# Fitting an antibody to an acidic face of a DUF1805 protein

The surface this antibody Fv covers is a patchwork of helix, loop and a short stretch of strand, rich in glutamates and dotted with leucines, threonines and a few basic residues. It belongs to a DUF1805 domain-containing protein from a Candidatus Bathyarchaeota archaeon. All structures here come from models, and all effects on binding are computed from them rather than measured.

The target sequence: MFEIDKFHIKGKSFQGVKVTLPDLPPLILIKGDRGFVMCGYLNLEVAEKLEATAAIVSGVNNFDDVLNAKIKSATTKANELGLEPGKVVKEVIENLNY

The starting Fv: VH: EVKLVESGGGLVKLGGSLKLSCAASGFTIKDYNMSWVRQTPEKRLELVAAIMRVGGRVYYPDTVKGLFTISRDNAKNTLYLQMSRLKSEDTALYYCTRNGKGPRASRSMEYWGQGTSVTVSS VL: DIVLTQSTSSLSASLGDRVTITCRASQDIIRYFSWYQQRPDGTVKLLIYYASSLQSGVPSRFSGSGSGTDYSLTITNLEQEDIATYFCQQSFYYPRTTFGGGTKLEIK

Co-folded model of the target and the binder:
Amino acid sequence: MFEIDKFHIKGKSFQGVKVTLPDLPPLILIKGDRGFVMCGYLNLEVAEKLEATAAIVSGVNNFDDVLNAKIKSATTKANELGLEPGKVVKEVIENLNY
Amino acid sequence: EVKLVESGGGLVKLGGSLKLSCAASGFTIKDYNMSWVRQTPEKRLELVAAIMRVGGRVYYPDTVKGLFTISRDNAKNTLYLQMSRLKSEDTALYYCTRNGKGPRASRSMEYWGQGTSVTVSS
Amino acid sequence: DIVLTQSTSSLSASLGDRVTITCRASQDIIRYFSWYQQRPDGTVKLLIYYASSLQSGVPSRFSGSGSGTDYSLTITNLEQEDIATYFCQQSFYYPRTTFGGGTKLEIK
């Protein structure tokens, strides 16, 4: 099952993608203009090498879980935008848009 | 040539205030993540404040949150640390630092000043 | 906070020697890790960033390695100017950062 949705947070638009996996937690992310927040399947070392603006959350099964989750870790570019470990995604995700 | 020169340290009484300055040359401070790091008499290094190039966002560890304020004057190319309600544990050598640029260097303190000494007396 | 442990606080070696300084993190920090040199006069230089990247202007006799929780700095062909205290730093939760306790290197 694939699920695509759109969110507005503080007047800015974001897109979510969720892919159901057999007998596993879903692959799930929410993206903005210049970065994304993703579930624990993201390899942070690879994302850092690619110079991605990316933050990781864990224990999430739907888009509301992602938005309410605390950031577990983030690439340097995401940290510079305020997507820091311990921050709640919905409070900082607006910084992923211009 | 990149240079960072701290000033404003000295002897201050418990509960007092002090403002440190860091004059930067050879680069534009607006373009870099910058920080204040202190070295205690026990020789331990601690971050006490950071300011991000993006948006000028600031970070303080809990030990000094609400007591220290980092700021910058881009026109003077100068970084500041305002310290208030000083305690004996704030006695340290205070360094101004500039982080690197790029995907792996911007989390590291590429340049350090000589430090300015702060002594808090009872 | 992530604790960095430099188990050796003081180290003596001879000119020309090879030495290795270690630093252990209390959790995986996935190479967000740096080494600094503090000379006796108090000057501090970045040596290594991202665990193994050599900072511009640092002699190639300095090298860094490690991943996960275990990191090391290796200095070959020790010179008199290498008398210093060496600090490790992690920046996994950047801008939050912590430093190790330091390893003082002396030339006998």

Binder residues carry H: for the heavy chain or L: for the light chain, and target residues have no prefix. Numbering runs sequentially along each chain. Each trial makes replacements in the template, the best design so far. The first template is the starting Fv, which has no reliable modelled position on the target.

## Trial 1: H:N33S/H:M52F/H:V54I

For this binder, H:N33S/H:M52F/H:V54I is predicted to hinder binding. The trial shortens a polar side chain in CDR-H1 and enlarges two hydrophobic ones in CDR-H2. Neither version docks convincingly, so contacts cannot explain the loss, and the template stays.

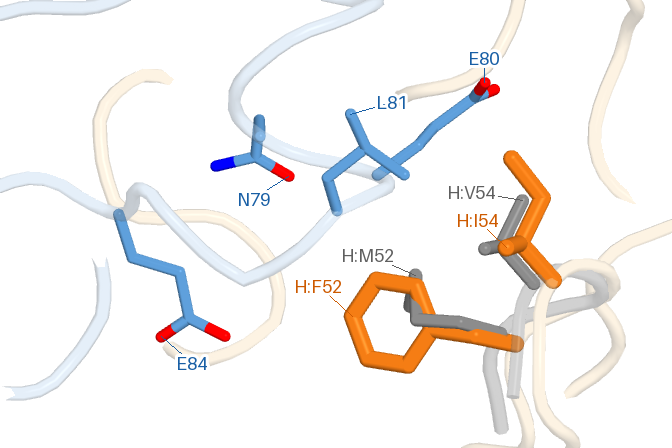
H:V54I and H:M52F near target N79, E80, L81 and E84, with old side chains gray, new ones orange and target residues blue. These views use one predicted model apiece and draw its polar contacts as dashes; the discussion ignores those that don't recur across predictions.

## Trial 2: H:R53V

Predicted affinity after H:R53V stands below that of the template. Valine removes a positive charge from CDR-H2, which may be costly against so many glutamates, though there is no trustworthy pose to confirm it. The arginine stays.

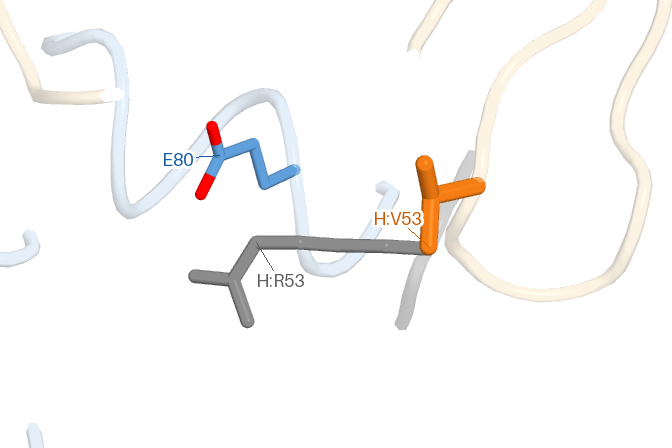
H:R53V beside target E80.

## Trial 3: H:V54W/H:R104D/H:S106Y

Where H:V54W/H:R104D/H:S106Y is made, modelled affinity slips. Two large aromatics enter the heavy-chain loops, and a CDR-H3 charge flips from positive to negative. The placement remains uncertain and no one replacement can be blamed. All three are dropped.

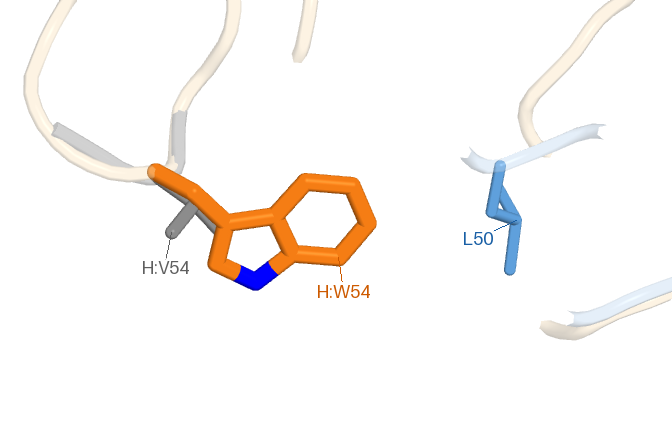
H:V54W and target L50, with the old binder laid onto the new pose.

## Trial 4: L:I30N

Given L:I30N, predicted binding to the target drops. A hydrophobic side chain in CDR-L1 becomes a polar amide, with no reliable interface before or after to show why that matters. Isoleucine is kept.

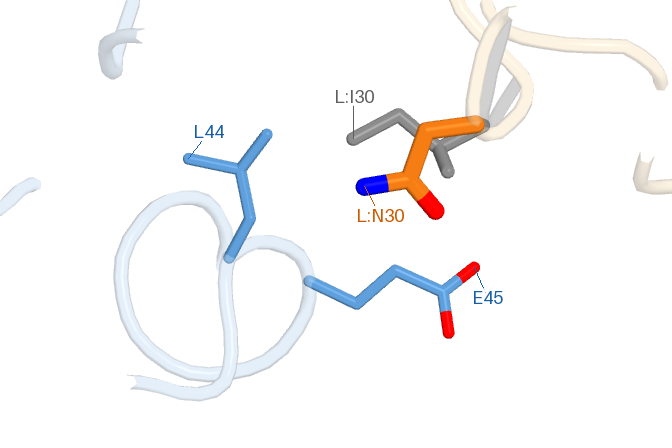
L:I30N near target L44 and E45.

## Trial 5: H:R104V/L:I30E/L:F92I

The combination H:R104V/L:I30E/L:F92I hinders computed binding. Besides losing an aromatic ring in CDR-L3, the binder gives up an arginine and gains a glutamate. That shift in charge may suit an acidic surface poorly, but the pose is unresolved. The template is unchanged.

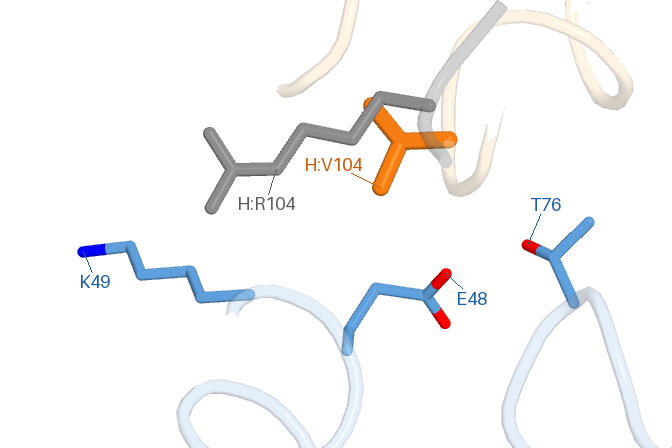
H:R104V near target E48, K49 and T76.

## Trial 6: L:Y94R

After L:Y94R, expected affinity falls short of the template's. This adds a positive charge to CDR-L3 without settling the binder onto the target, so opposite charge alone does not seem to be enough. Tyrosine remains.

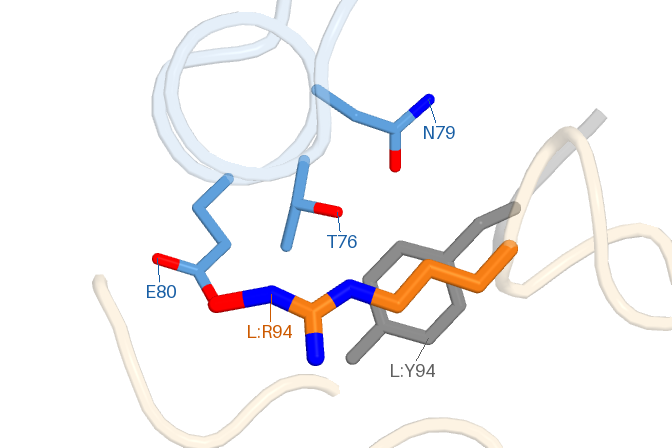
L:Y94R near target T76, N79 and E80.

## Trial 7: L:Y32E

With L:Y32E in place, predicted affinity slips. A CDR-L1 aromatic gives way to a flexible acid, and the model still offers no dependable contacts to interpret. The replacement is discarded.

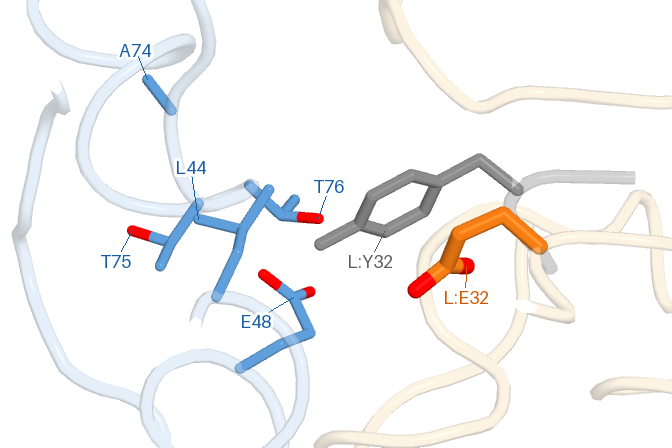
L:Y32E among target L44, E48, A74, T75 and T76.

## Trial 8: L:Y32R

Modelled binding, given L:Y32R, drops, and the pose stays uncertain. Since both charges lose at this position, the likelier cost is the missing tyrosine, with its flat ring and hydroxyl. The starting Fv remains the template.

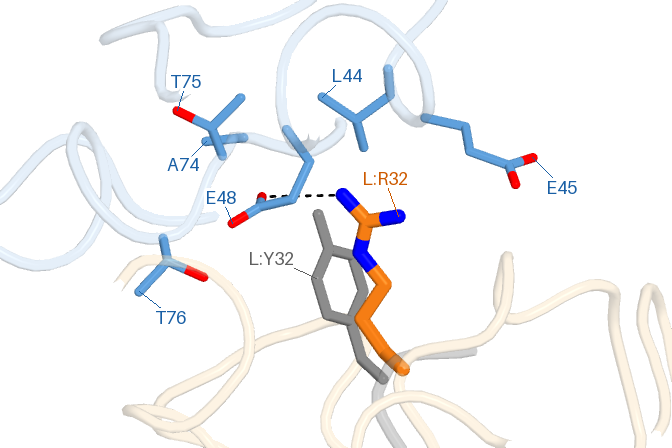
L:Y32R among target L44, E45, E48, A74, T75 and T76.

## Trial 9: H:G102I

For this binder, H:G102I is predicted to help binding. The Fv now takes up a definable position on the target, yet H:I102 itself makes no lasting contact, so the benefit is probably indirect. Glycine allows many backbone shapes, and a branched side chain may steer CDR-H3 toward a useful one. This design becomes the template.

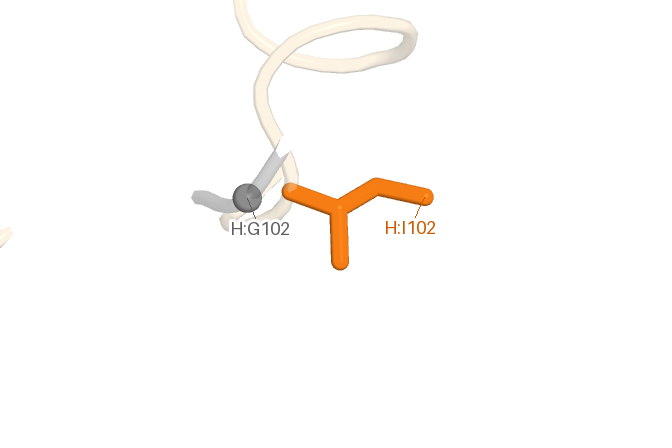
H:G102I, with no target residue close enough to be drawn.

## Trial 10: H:P103G

Computed affinity after H:P103G stands below that of the template. The CDR-H3 proline rests against E51, T76 and K77, and its backbone hydrogen-bonds to T76. Glycine only grazes T76, and H:N33 loses its hydrogen bond to E80.

There are gains: H:R104 bonds to the E48 backbone, L:I30 meets E45 and L:F92 meets L44. In this template they apparently do not make up for the losses, so proline stays.

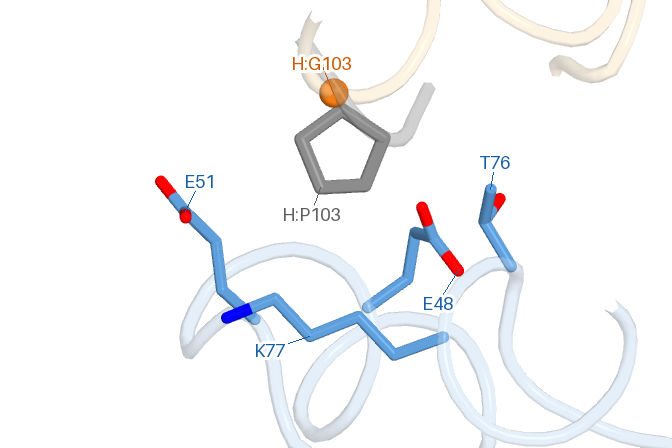
H:P103G near target E48, E51, T76 and K77.

## Trial 11: H:R53G/H:R57T/L:Y93V

Where H:R53G/H:R57T/L:Y93V is made, predicted affinity slips sharply. In the template, H:R53 forms a salt bridge with E80, while H:R57 forms one with E84 and hydrogen-bonds to the N79 backbone. L:Y93 lies against P85.

The variant has no credible pose. Removing two CDR-H2 arginines that pair with target acids is a plausible cause, although the trial does not separate the three replacements. It is set aside.

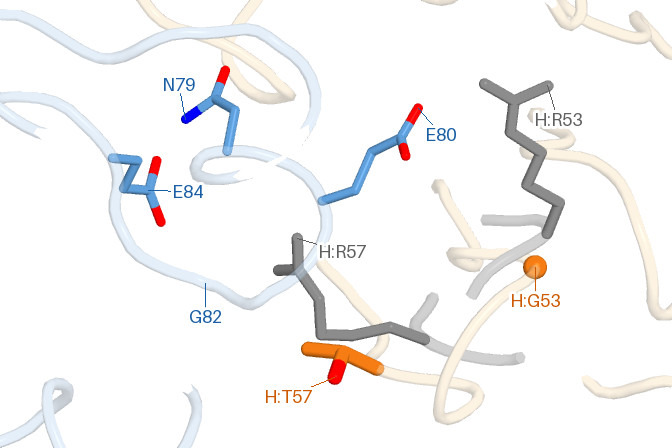
H:R57T and H:R53G near target N79, E80, G82 and E84.

## Trial 12: H:V54I/L:I30Y/L:Y50F

Given H:V54I/L:I30Y/L:Y50F, expected binding drops. The larger side chains reach no new partners: H:I54 touches E80 as valine does, and L:Y30 touches L44 as isoleucine does. In CDR-L2, phenylalanine lacks the hydroxyl of L:Y50 and fails to hold its contact with E48. H:P103 also loses touch with K77. These losses may explain the result, and the template stands.

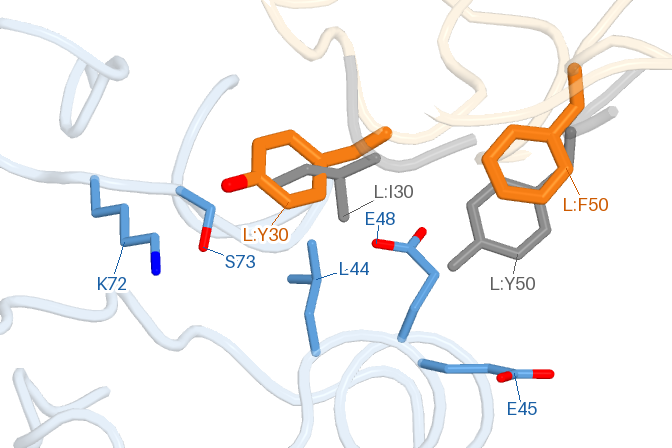
L:I30Y and L:Y50F near target L44, E45, E48, K72 and S73.

## Trial 13: H:G55E/H:P103G/L:Y93V

The combination H:G55E/H:P103G/L:Y93V helps predicted binding. H:G55 has no stable contact, whereas H:E55 forms a salt bridge with R34, a basic residue on this largely acidic face. L:V93 covers P85 as tyrosine did. H:G103 gives up the proline's packing and backbone hydrogen bond, only brushing E48, E51 and T76.

Nearby contacts rearrange. H:V54 settles against L81, H:N33 packs against E80, and H:R57 trades its bonds to N79 and E84 for one to the L81 backbone. H:S106 loses its hydrogen bond to E80.

The new salt bridge is an appealing explanation, especially as H:P103G alone loses, but no trial isolates it. All three replacements enter the template.

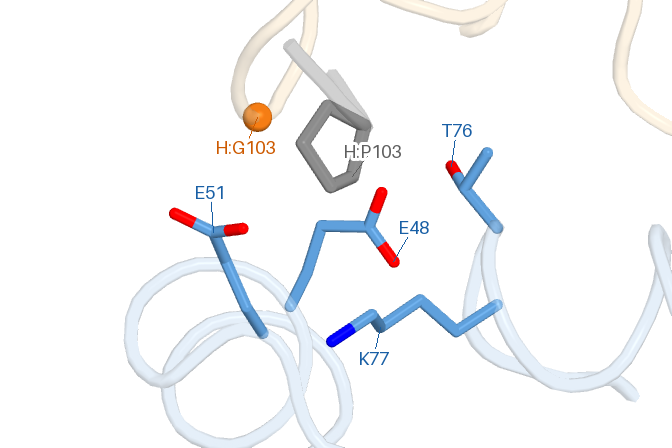
H:P103G near target E48, E51, T76 and K77.

## Trial 14: H:R104T

Modelled affinity after H:R104T stands above that of the template. Despite its complementary charge, the arginine only skims E45 and E48, while the compact threonine sits against E48. H:S106 regains its hydrogen bond to E80 and L:Y32 gains packing against L44, although H:N33 loses its packing on E80.

The shorter side chain may let this version of CDR-H3 seat more closely. Aspartate and valine here were tried only in combinations on the starting Fv, so they offer no clean comparison. Threonine is carried forward.

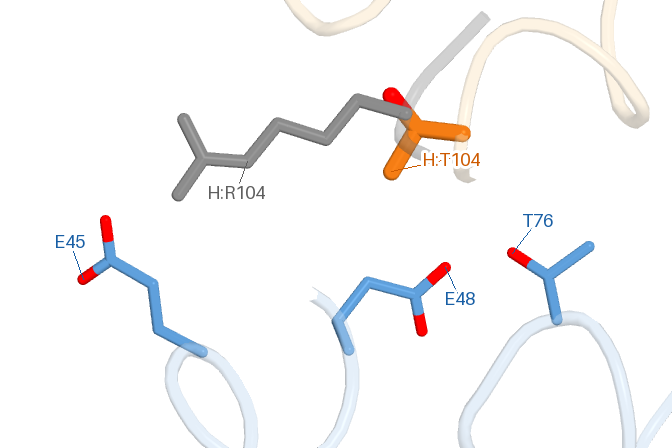
H:R104T near target E45, E48 and T76.

## Trial 15: L:R96W

With L:R96W in place, predicted affinity falls steeply. The CDR-L3 arginine forms a salt bridge with E84, though it also lies near the like-charged K87. Tryptophan removes both interactions and hardly reaches E84.

The changes spread. H:M52 and H:S106 lose E80 and L:F92 loses S73, while H:V54, L:Y50 and L:Y94 pick up packing against E80, E45 and T76 respectively. The salt bridge seems worth much more than any repulsion from K87, and the arginine stays.

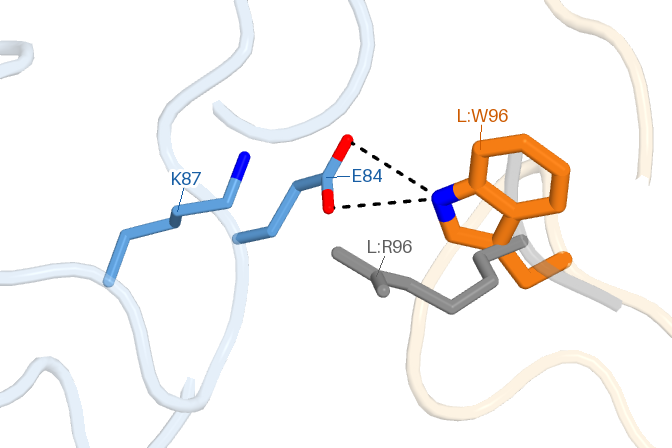
L:R96W beside target E84 and K87.

## Trial 16: H:S106Y/H:R107N/L:F92E

Computed binding, given H:S106Y/H:R107N/L:F92E, drops heavily, and the binder no longer has a reliable pose. In the template, H:R107 forms a salt bridge with E48, hydrogen-bonds to T76 and the A74 backbone, and lies along T76. Asparagine has neither its reach nor its charge.

Tyrosine also puts a bulky ring where the small H:S106 bonds to E80, and glutamate replaces the L:F92 ring that covers S73 and P85. Any of these could contribute, and none is kept.

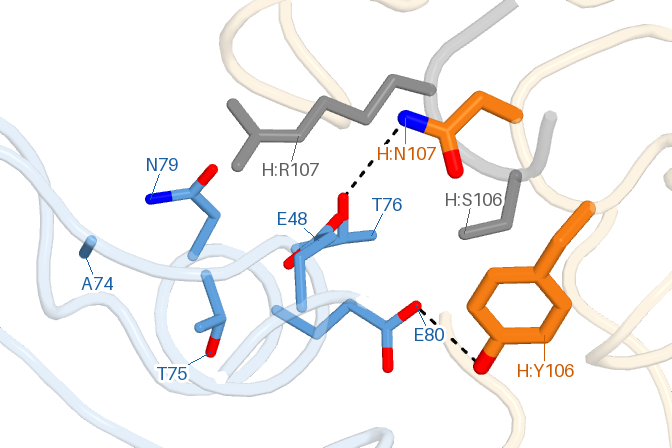
H:R107N and H:S106Y near target E48, A74, T75, T76, N79 and E80.

## Trial 17: H:R57Y/L:Y32Q/L:Y94E

For this binder, H:R57Y/L:Y32Q/L:Y94E is predicted to hinder binding severely. Each original residue combines packing with a hydrogen bond: H:R57 at L81, L:Y32 at E48 with further packing on L44, and L:Y94, through its backbone, at N79.

The variant cannot be placed with confidence. Blame cannot be divided, but the result agrees with the earlier losses when either tyrosine alone is replaced. The template is retained.

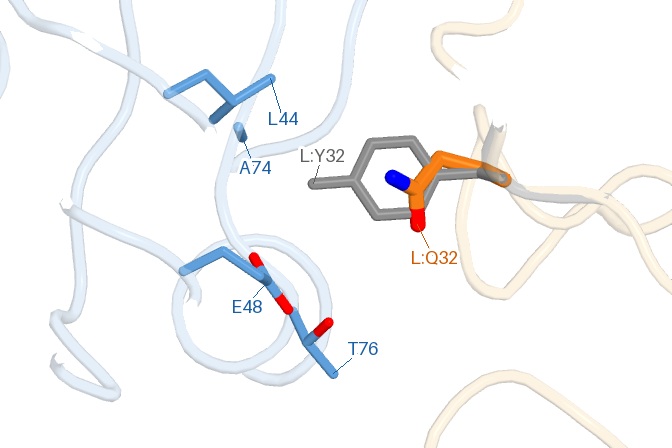
L:Y32Q near target L44, E48, A74 and T76, with the variant laid onto the earlier design's pose.

## Trial 18: H:I102L/L:Y50E/L:F92L

Expected affinity after H:I102L/L:Y50E/L:F92L stands far below that of the template. H:L102 packs against E51, T76 and K77, where isoleucine only grazes E51, and H:N33 and H:V54 gain packing on E80.

However, L:L92 only brushes N79 and P85, losing the ring's hold on S73 and P85. L:E50 gives up the tyrosine's faint contact with E45, perhaps through repulsion. H:T104 loses E48, and H:S106 loses its bond to E80. The new packing apparently cannot compensate, and the variant is dropped.

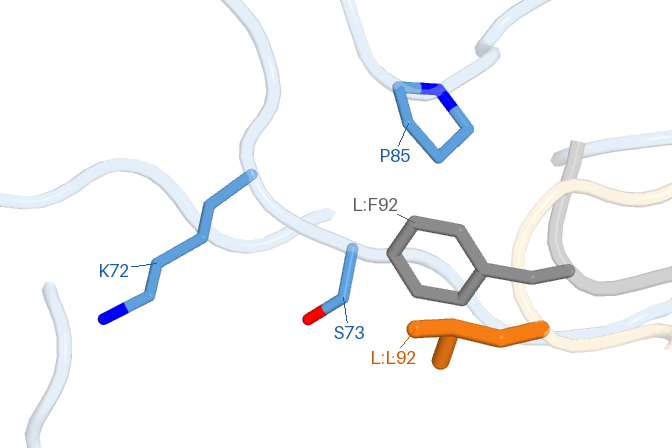
L:F92L near target K72, S73 and P85.

## The resulting design

The best design is the one from trial 14, carrying H:G55E/H:G102I/H:P103G/H:R104T/L:Y93V. It is predicted to bind far better than the starting Fv, with moderate confidence in the modelled interface.

Its sequence: VH: EVKLVESGGGLVKLGGSLKLSCAASGFTIKDYNMSWVRQTPEKRLELVAAIMRVEGRVYYPDTVKGLFTISRDNAKNTLYLQMSRLKSEDTALYYCTRNGKIGTASRSMEYWGQGTSVTVSS VL: DIVLTQSTSSLSASLGDRVTITCRASQDIIRYFSWYQQRPDGTVKLLIYYASSLQSGVPSRFSGSGSGTDYSLTITNLEQEDIATYFCQQSFVYPRTTFGGGTKLEIK

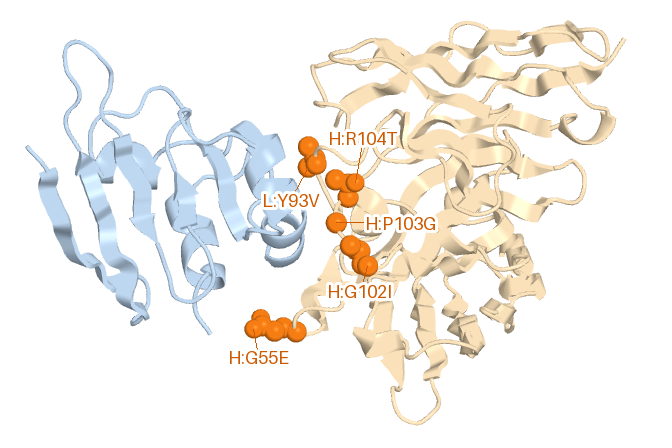
The whole final complex, with the target pale blue, the binder pale orange and side chains that differ from the start as orange spheres.

## What this target wants

The predictions favor arginines placed to meet particular glutamates: H:R107 at E48, H:R53 at E80 and L:R96 at E84, the last supported most directly. E80 also takes hydrogen bonds from the small, polar H:N33 and H:S106, and packing from H:M52. At the target's R34, the preferred design supplies an acid, H:E55.

Around these charges, the models favor aromatics at L:Y32 against L44 and E48, L:F92 against S73 and P85, and L:Y94 against N79. Aliphatic side chains suffice at L:I30, L:V93 and H:V54, which cover L44, P85 and L81, and H:R57 adds a bond to the L81 backbone. In CDR-H3, they favor the branched H:I102, probably for loop shape, and the compact H:T104.

The predictions argue against removing paired arginines, swapping the light-chain aromatics for charged residues, or adding positive charge on the strength of the target's acidity alone. Glycine at H:103 also calls for caution, since it comes out ahead only alongside other replacements.